The starting design is a nanobody whose three binding loops sit against helices and neighbouring loops of a ginger protein from the bifunctional inhibitor/lipid transfer/seed storage family.

Target: MTCADVRKIVGTSCVNYVTGKEAHASPTCCAAVHDLQARTPTTAMRRLVCNCLKTEATRIKNIQDQLLAALPGQCAVSLSFRLSVHIDCASIP

Starting nanobody: QVQLVESGGGLVQVGGSLRLSCVVSGSTFRYSRIGWYRQAPGKRREMVADIWAGGDTKYAGSVKGRFTISRDNAKKTSYLQMNNVKPEDTGVYYCRLEFRDVYWGQGTQVTVSS

The predicted pose of the binder on its target:
């Protein structure tokens, strides 16, 4: 799985939520979150996706860290770590 | 493949209560947005209530404070609790599921009698 694959899955579907332009994560955004979780069963895959998403995040202005941290809960997805724009991808389990 | 089956409709007296159920067969319930819509005779289908995957809700102004939408992910079921019903609540109630595609149930009739 490549960063191009990750970019295809997520697109811009979550941008309005994580920037505060929408009150709720859309079903399309939640589908992307679910697809990424399902495609990353290993620590190595999760770290790869984490690095891909950090690169994509540099292109998005005004991401609110609190909304990003809340995104898994908005989509009823459980993660063992907190999402953050400051995340160290090498440290995630 | 995805199927939605509404139940619990019927005749209810003004001021009474009724609980509708929508059972979903398929694999996407947990992450989907669930809605209840209704259609009265001679009117367009209108939103009644929505519930997001994380549990946030939204209601039409005409039902706010009287109706409550909920979901039980373990049972793949959404409920619409209808309290203090009015004649204007009469109609066919449809369950709507959205994840990647939109799916509708066949509807359940609610008739409010005086």
């Amino acid at each position: 799985m490549t960063c191009a694959d990750v970019r295809k899955i997520v697109g811009t579907s979550c941008v309005n939520y994580v920037t505060g332009k929408e009150a709720h994560a859309s079903p399309t955004c939640c589908a992307a979150v679910h697809d990424l979780q399902a495609r990353t069963p290993t620590t190595a895959m999760r770290r790869l996706v984490c690095n891909c998403l950090k690169t994509e995040a540099t292109r998005i202005k005004n991401i609110q860290d609190q909304l990003l941290a809340a995104l898994p809960g908005q989509c009823a997805v459980s993660l063992s770590f907190r999402l953050s724009v400051h995340i160290d991808c090498a440290s995630i389990p | 493949q995805v199927q939605l089956v509404e139940s619990g409709g019927g005749l209810v007296q003004v001021g009474g209560s009724l609980r509708l159920s929508c059972v979903v067969s398929g694999s996407t319930f947990r992450y989907s947005r669930i809605g209840w819509y209704r259609q009265a005779p001679g009117k367009r289908r209108e939103m009644v209530a929505d519930i997001w995957a994380g549990g946030d809700t939204k209601y039409a102004g005409s039902v706010k404070g009287r109706f409550t939408i909920s979901r039980d992910n373990a049972k793949k079921t959404s409920y619409l609790q209808m309290n203090n019903v009015k004649p204007e609540d009469t109609g066919v109630y449809y369950c709507r599921l959205e994840f990647r595609d939109v799916y509708w149930g066949q509807g359940t009739q609610v008739t409010v009698s005086s």

Numbering runs sequentially along each chain, without an antibody scheme. In CDR1, Y31 lies against target H34, A76 and V77, and R33 meets target P27. CDR2 covers target H24, Q74 and C75. In CDR3, E98 and F99 rest on target P27, A31 and H34, while R100 forms a salt bridge with target D35.

All structures and effects here come from computation, not experiment. Mutations are always in the nanobody, and each design is built on the best so far, the baseline.

R30 in CDR1 only grazes target A76. What does R30K do?

Result: Predicted binding is about the same, so the baseline stays. K30 rests against A76, and one long, positive side chain seems able to replace another.

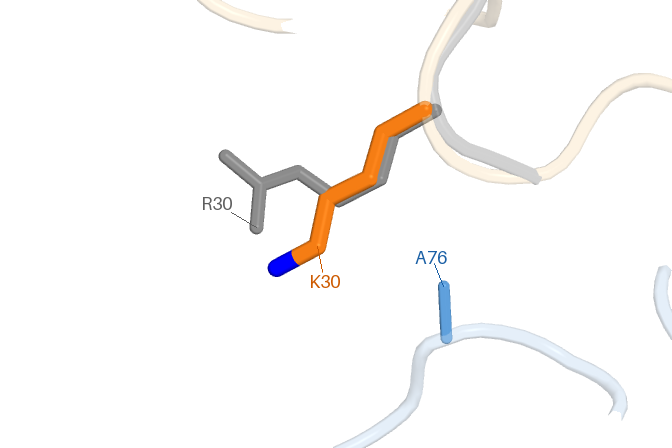
R30K beside target A76, with the old side chain gray, the new one orange and the target blue. Each close-up shows one of several predicted models, with close polar atoms joined by dashes; only those that persist from model to model count as bonds in the text.

W52 in CDR2 lies against target H24. How does W52L fare?

Result: Predicted binding is far weaker, with no reliable pose. Leucine is also hydrophobic, but probably cannot replace the broad, flat surface that tryptophan offers the histidine.

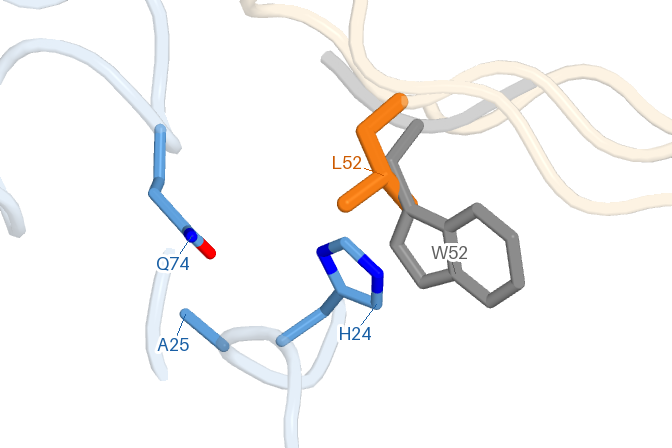
W52L near target H24, A25 and Q74.

Y31 hydrogen-bonds to target H34 and touches H34, A76 and V77. What follows from Y31L?

Result: Predicted binding hardly changes, and the baseline stays. L31 touches only H34, but nanobody R30 gains a hydrogen bond to that histidine, which may compensate.

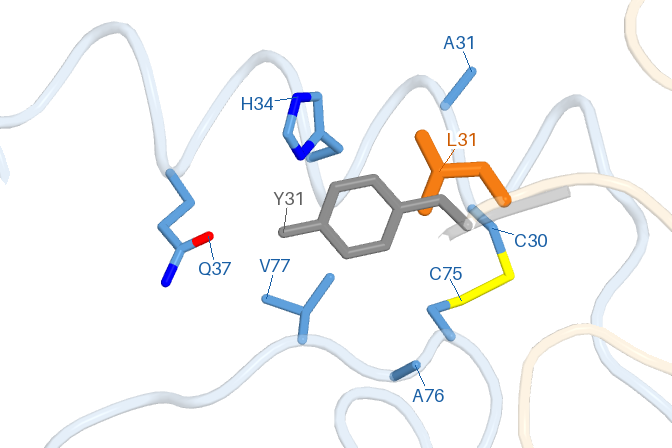
Y31L near target H34, A76 and V77.

R30 grazes target A76, R33 meets P27, A53 touches C75, and D56 hydrogen-bonds to H24 and Q74. What about R30D+R33W+A53P+D56E?

Result: The design is predicted to bind far worse and has no dependable pose. The loss cannot be assigned to one mutation.

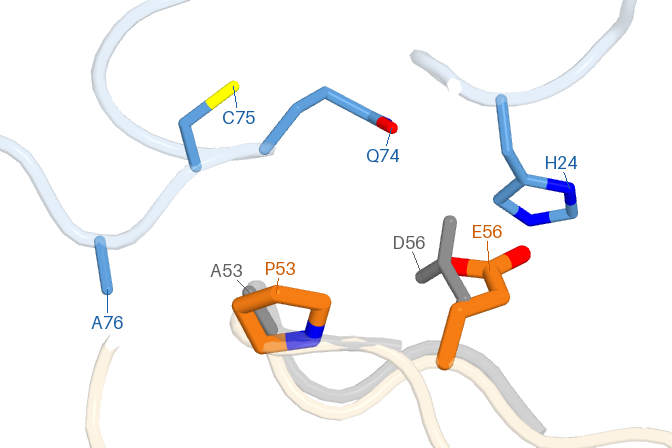
D56E and A53P near target H24, Q74 and C75.

Y31 and D56 hydrogen-bond to the target, while R33 and E98 both touch its P27. How does Y31R+R33L+D56N+E98D compare?

Result: This set is expected to hurt greatly, leaving the pose uncertain. Changing all three loops together obscures the cause.

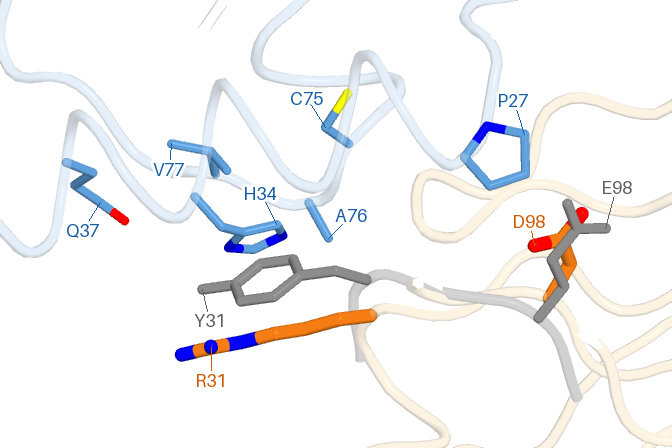
Y31R and E98D near target P27, H34 and V77.

G54 makes a backbone-to-backbone hydrogen bond with target Q74, while R30, Y31 and R33 reach target A76, H34 and P27. What does R30L+Y31F+R33M+G54I do?

Result: Predicted binding is much weaker, and no clear pose emerges. Branched isoleucine might strain the CDR2 turn, but that effect is not isolated.

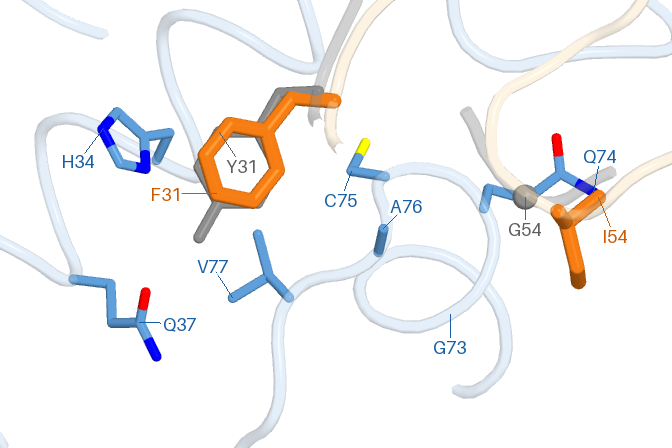
Y31F and G54I near target H34, Q74 and A76.

R33 and E98 flank target P27, A53 touches C75, and G54 bonds to the backbone of Q74. How does R33L+A53P+G54N+E98Y fare?

Result: Predicted binding is stronger, making this the new baseline. L33 and Y98 lie against target P27, P53 against C75 and N54 against Q74, although D56 loses its hydrogen bond to Q74. Leucine and tyrosine plausibly suit the nonpolar proline ring better than charged residues, and P53 may stiffen CDR2. No single mutation can take the credit, and R33L and A53P have also appeared in weaker combinations.

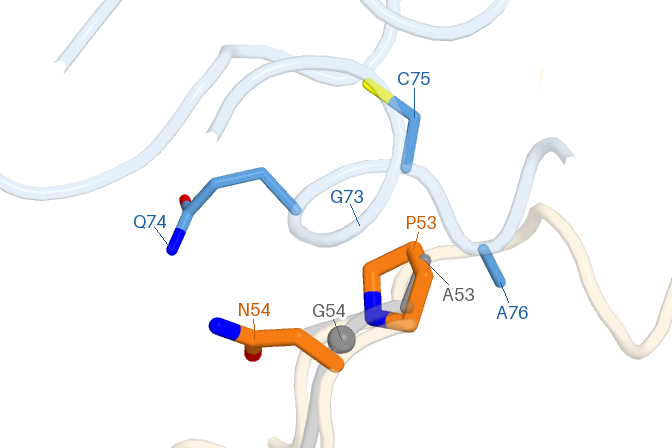
A53P and G54N near target Q74, C75 and A76.

In this baseline, Y31 touches target H34, A76 and V77, D56 bonds to H24, Y98 meets P27, and F99 covers A31 and H34. What about Y31N+D56T+Y98F+F99M?

Result: The design is predicted to bind far worse, without a trustworthy pose. Losing both aromatic rings beside target H34 may contribute.

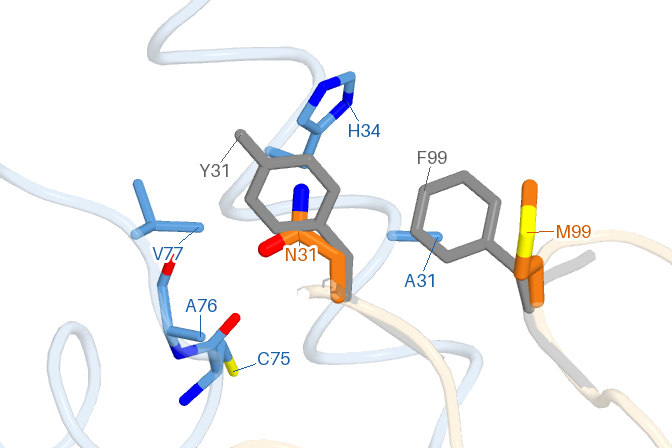
Y31N and F99M, laid onto the baseline pose, near target A31, H34 and V77.

R30 now hydrogen-bonds to the backbone of target A76. What does R30G do?

Result: It is expected to hurt greatly. G30 scarcely reaches A76, and a new hydrogen bond from Y98 to target T28 does not make up the loss. Since lysine was tolerated earlier, a long side chain probably matters here, though glycine may also loosen the loop.

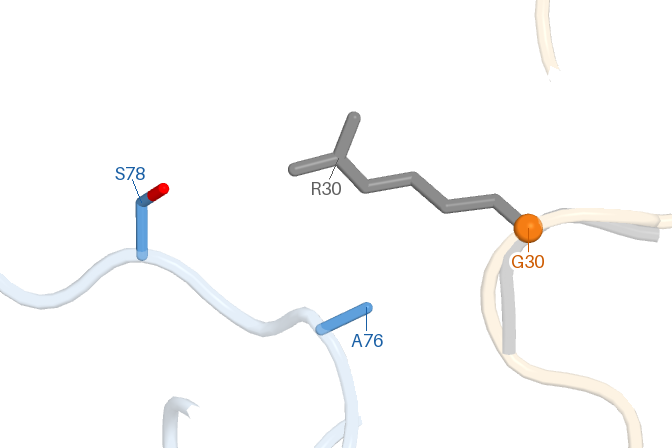
R30G near target A76 and S78.

Y31 and F99 share target H34, L33 meets P27, and P53 touches C75. How does Y31S+L33Q+P53Y+F99R compare?

Result: Predicted binding is far weaker, despite new polar contacts. S31 bonds to the backbone of target C30, R99 bonds to target T28 and pairs with D35, and Q33 still meets P27. However, Y53 only brushes target A76, and positions 31 and 99 both leave H34. The added bonds may be poor compensation for the lost packing.

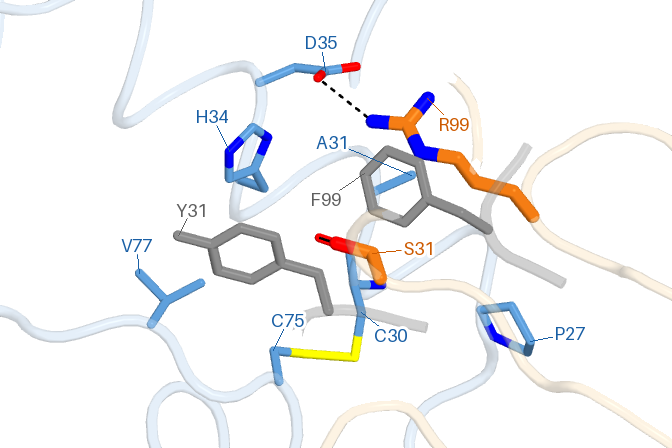
F99R and Y31S near target C30, A31, H34 and D35.

W52 still lies against target H24. What happens with the polar side chain of W52N?

Result: The design is predicted to bind much worse and finds no reliable pose. Together with W52L, this suggests that the large aromatic ring is what counts.

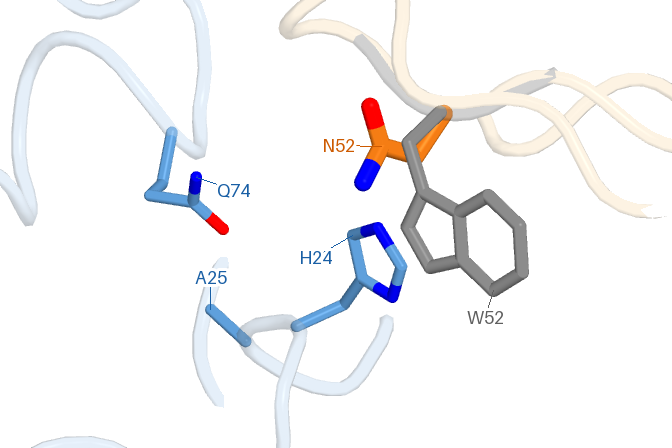
W52N, laid onto the baseline pose, near target H24, A25 and Q74.

R30 bonds to target A76 and D56 to H24, while Y31 and F99 rest on H34. How does R30Y+Y31L+D56L+F99V fare?

Result: Predicted binding is far weaker, and the pose is unresolved. Y31L alone was tolerated in the starting design, which points tentatively to the other mutations or their combination.

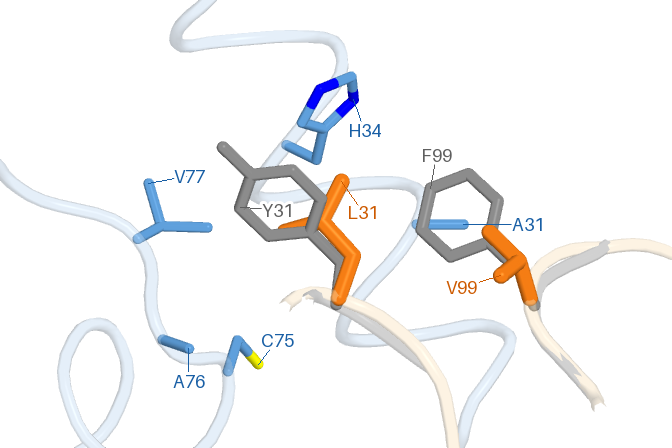
Y31L and F99V, laid onto the baseline pose, near target A31, H34 and V77.

Y31, L33, P53 and D56 touch target H34, P27, C75 and H24, respectively. What follows from Y31V+L33F+P53L+D56S?

Result: These mutations are expected to hurt badly, with no settled pose. The first three remain hydrophobic, so shape may matter, but the loss of D56 could equally be responsible.

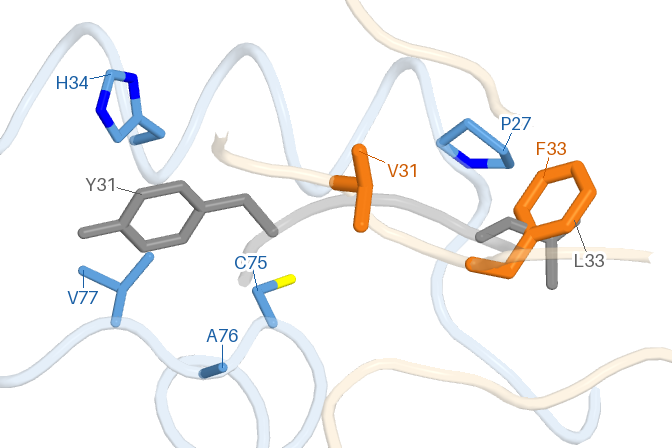
Y31V and L33F, laid onto the baseline pose, near target P27, H34 and V77.

The nanobody's own T28, in CDR1, has no lasting contact with the target. What does T28I do?

Result: It is expected to help, and becomes the baseline. I28 makes no steady contact either, so the contacts do not explain the gain. An effect on the loop's shape is one possibility.

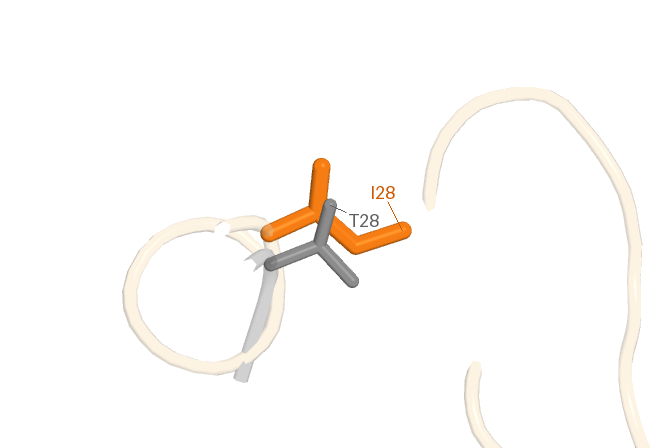
T28I, with no target residue close enough to be drawn.

Y31 and F99 lie against target H34, P53 touches C75, and D56 bonds to H24. What about Y31F+P53R+D56N+F99A?

Result: Predicted binding is much weaker, with no credible pose. Alanine removes the ring covering target A31 and H34, one of several possible causes.

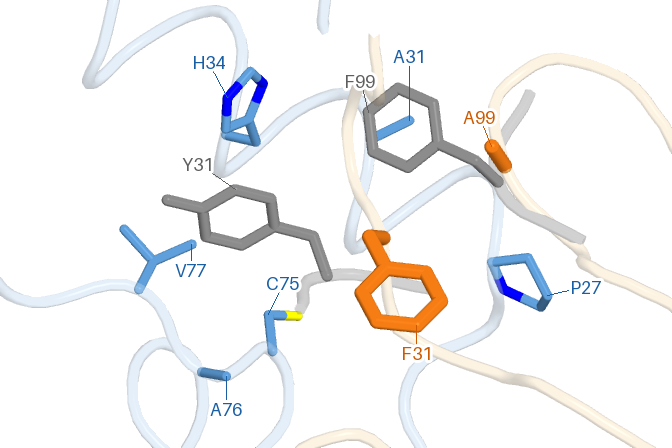
Y31F and F99A, laid onto the baseline pose, near target A31, H34 and V77.

L33 and Y98 flank target P27, with P53 at C75 and D56 at H24. How does L33D+P53L+D56N+Y98W compare?

Result: The design is predicted to bind far worse, and its placement is uncertain. Aspartate may be a poor neighbour for the nonpolar proline, though it is not tested alone.

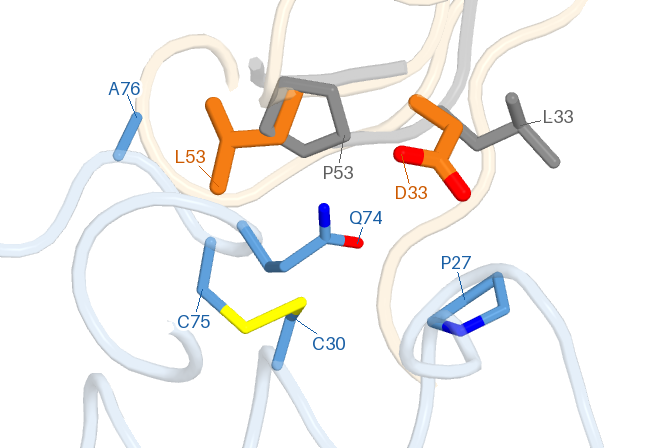
P53L and L33D, laid onto the baseline pose, near target P27, Q74 and C75.

Y31 touches target H34, A76 and V77, L33 and Y98 meet P27, and N54 rests on Q74. What does Y31W+L33F+N54S+Y98F do?

Result: Predicted binding is far weaker, without a dependable pose. Larger rings at 31 and 33 might crowd the interface, but the cause remains open.

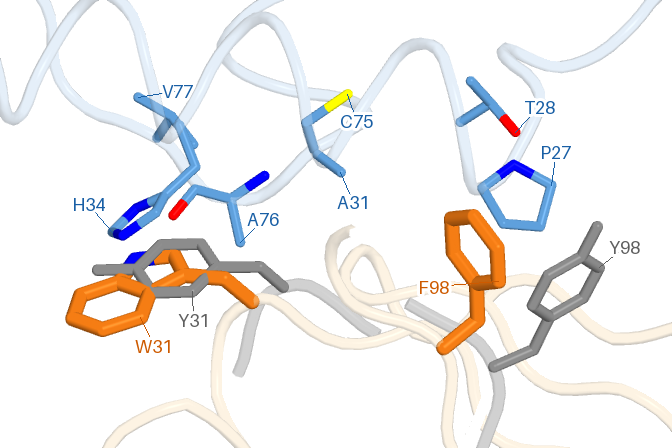
Y31W and Y98F near target P27, H34 and V77.

D56 touches target H24 and hydrogen-bonds to it. How does D56E fare?

Result: It is expected to hurt, so the baseline stays. E56 keeps the same contacts, leaving the loss unexplained by them. Its longer, more flexible side chain may cost more to hold in place.

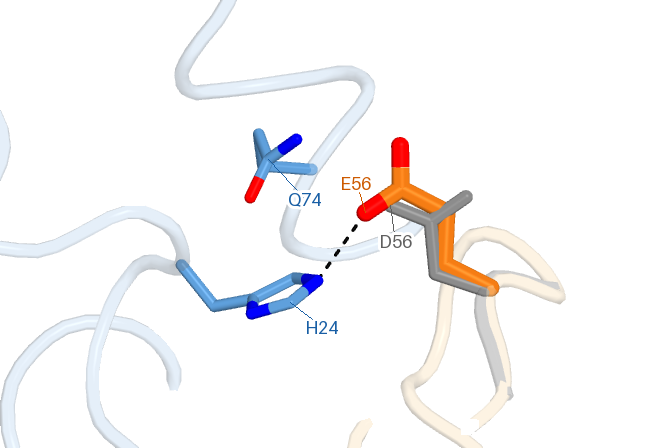
D56E near target H24 and Q74.

The best design carries T28I+R33L+A53P+G54N+E98Y. It has a confidently modelled interface and is predicted to bind far better than the start.

Final nanobody: QVQLVESGGGLVQVGGSLRLSCVVSGSIFRYSLIGWYRQAPGKRREMVADIWPNGDTKYAGSVKGRFTISRDNAKKTSYLQMNNVKPEDTGVYYCRLYFRDVYWGQGTQVTVSS

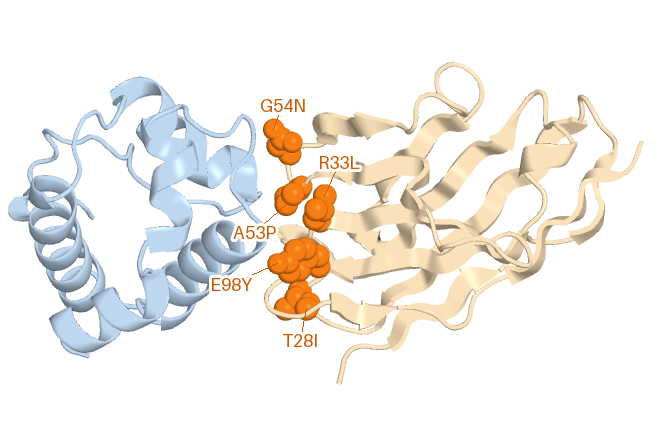
The final complex, with the target pale blue, the nanobody pale orange and the mutated side chains as orange spheres.

For this target, the predictions favor a large aromatic W52 and a short, acidic D56 at target H24, and a long, positive side chain at nanobody position 30 beside target A76. They also favor L33 and Y98 around target P27, with P53 and N54 along C75 and Q74, though only as a set. I28 is preferred without making steady contact.

Y31 and F99 cover the patch around target H34, and R100 pairs with target D35. Leucine was tolerated at 31 in the starting design, while F99 was never changed alone and R100 never changed at all. The predictions argue against shrinking W52, stripping position 30 to glycine, lengthening D56, or trading packed rings for extra polar contacts.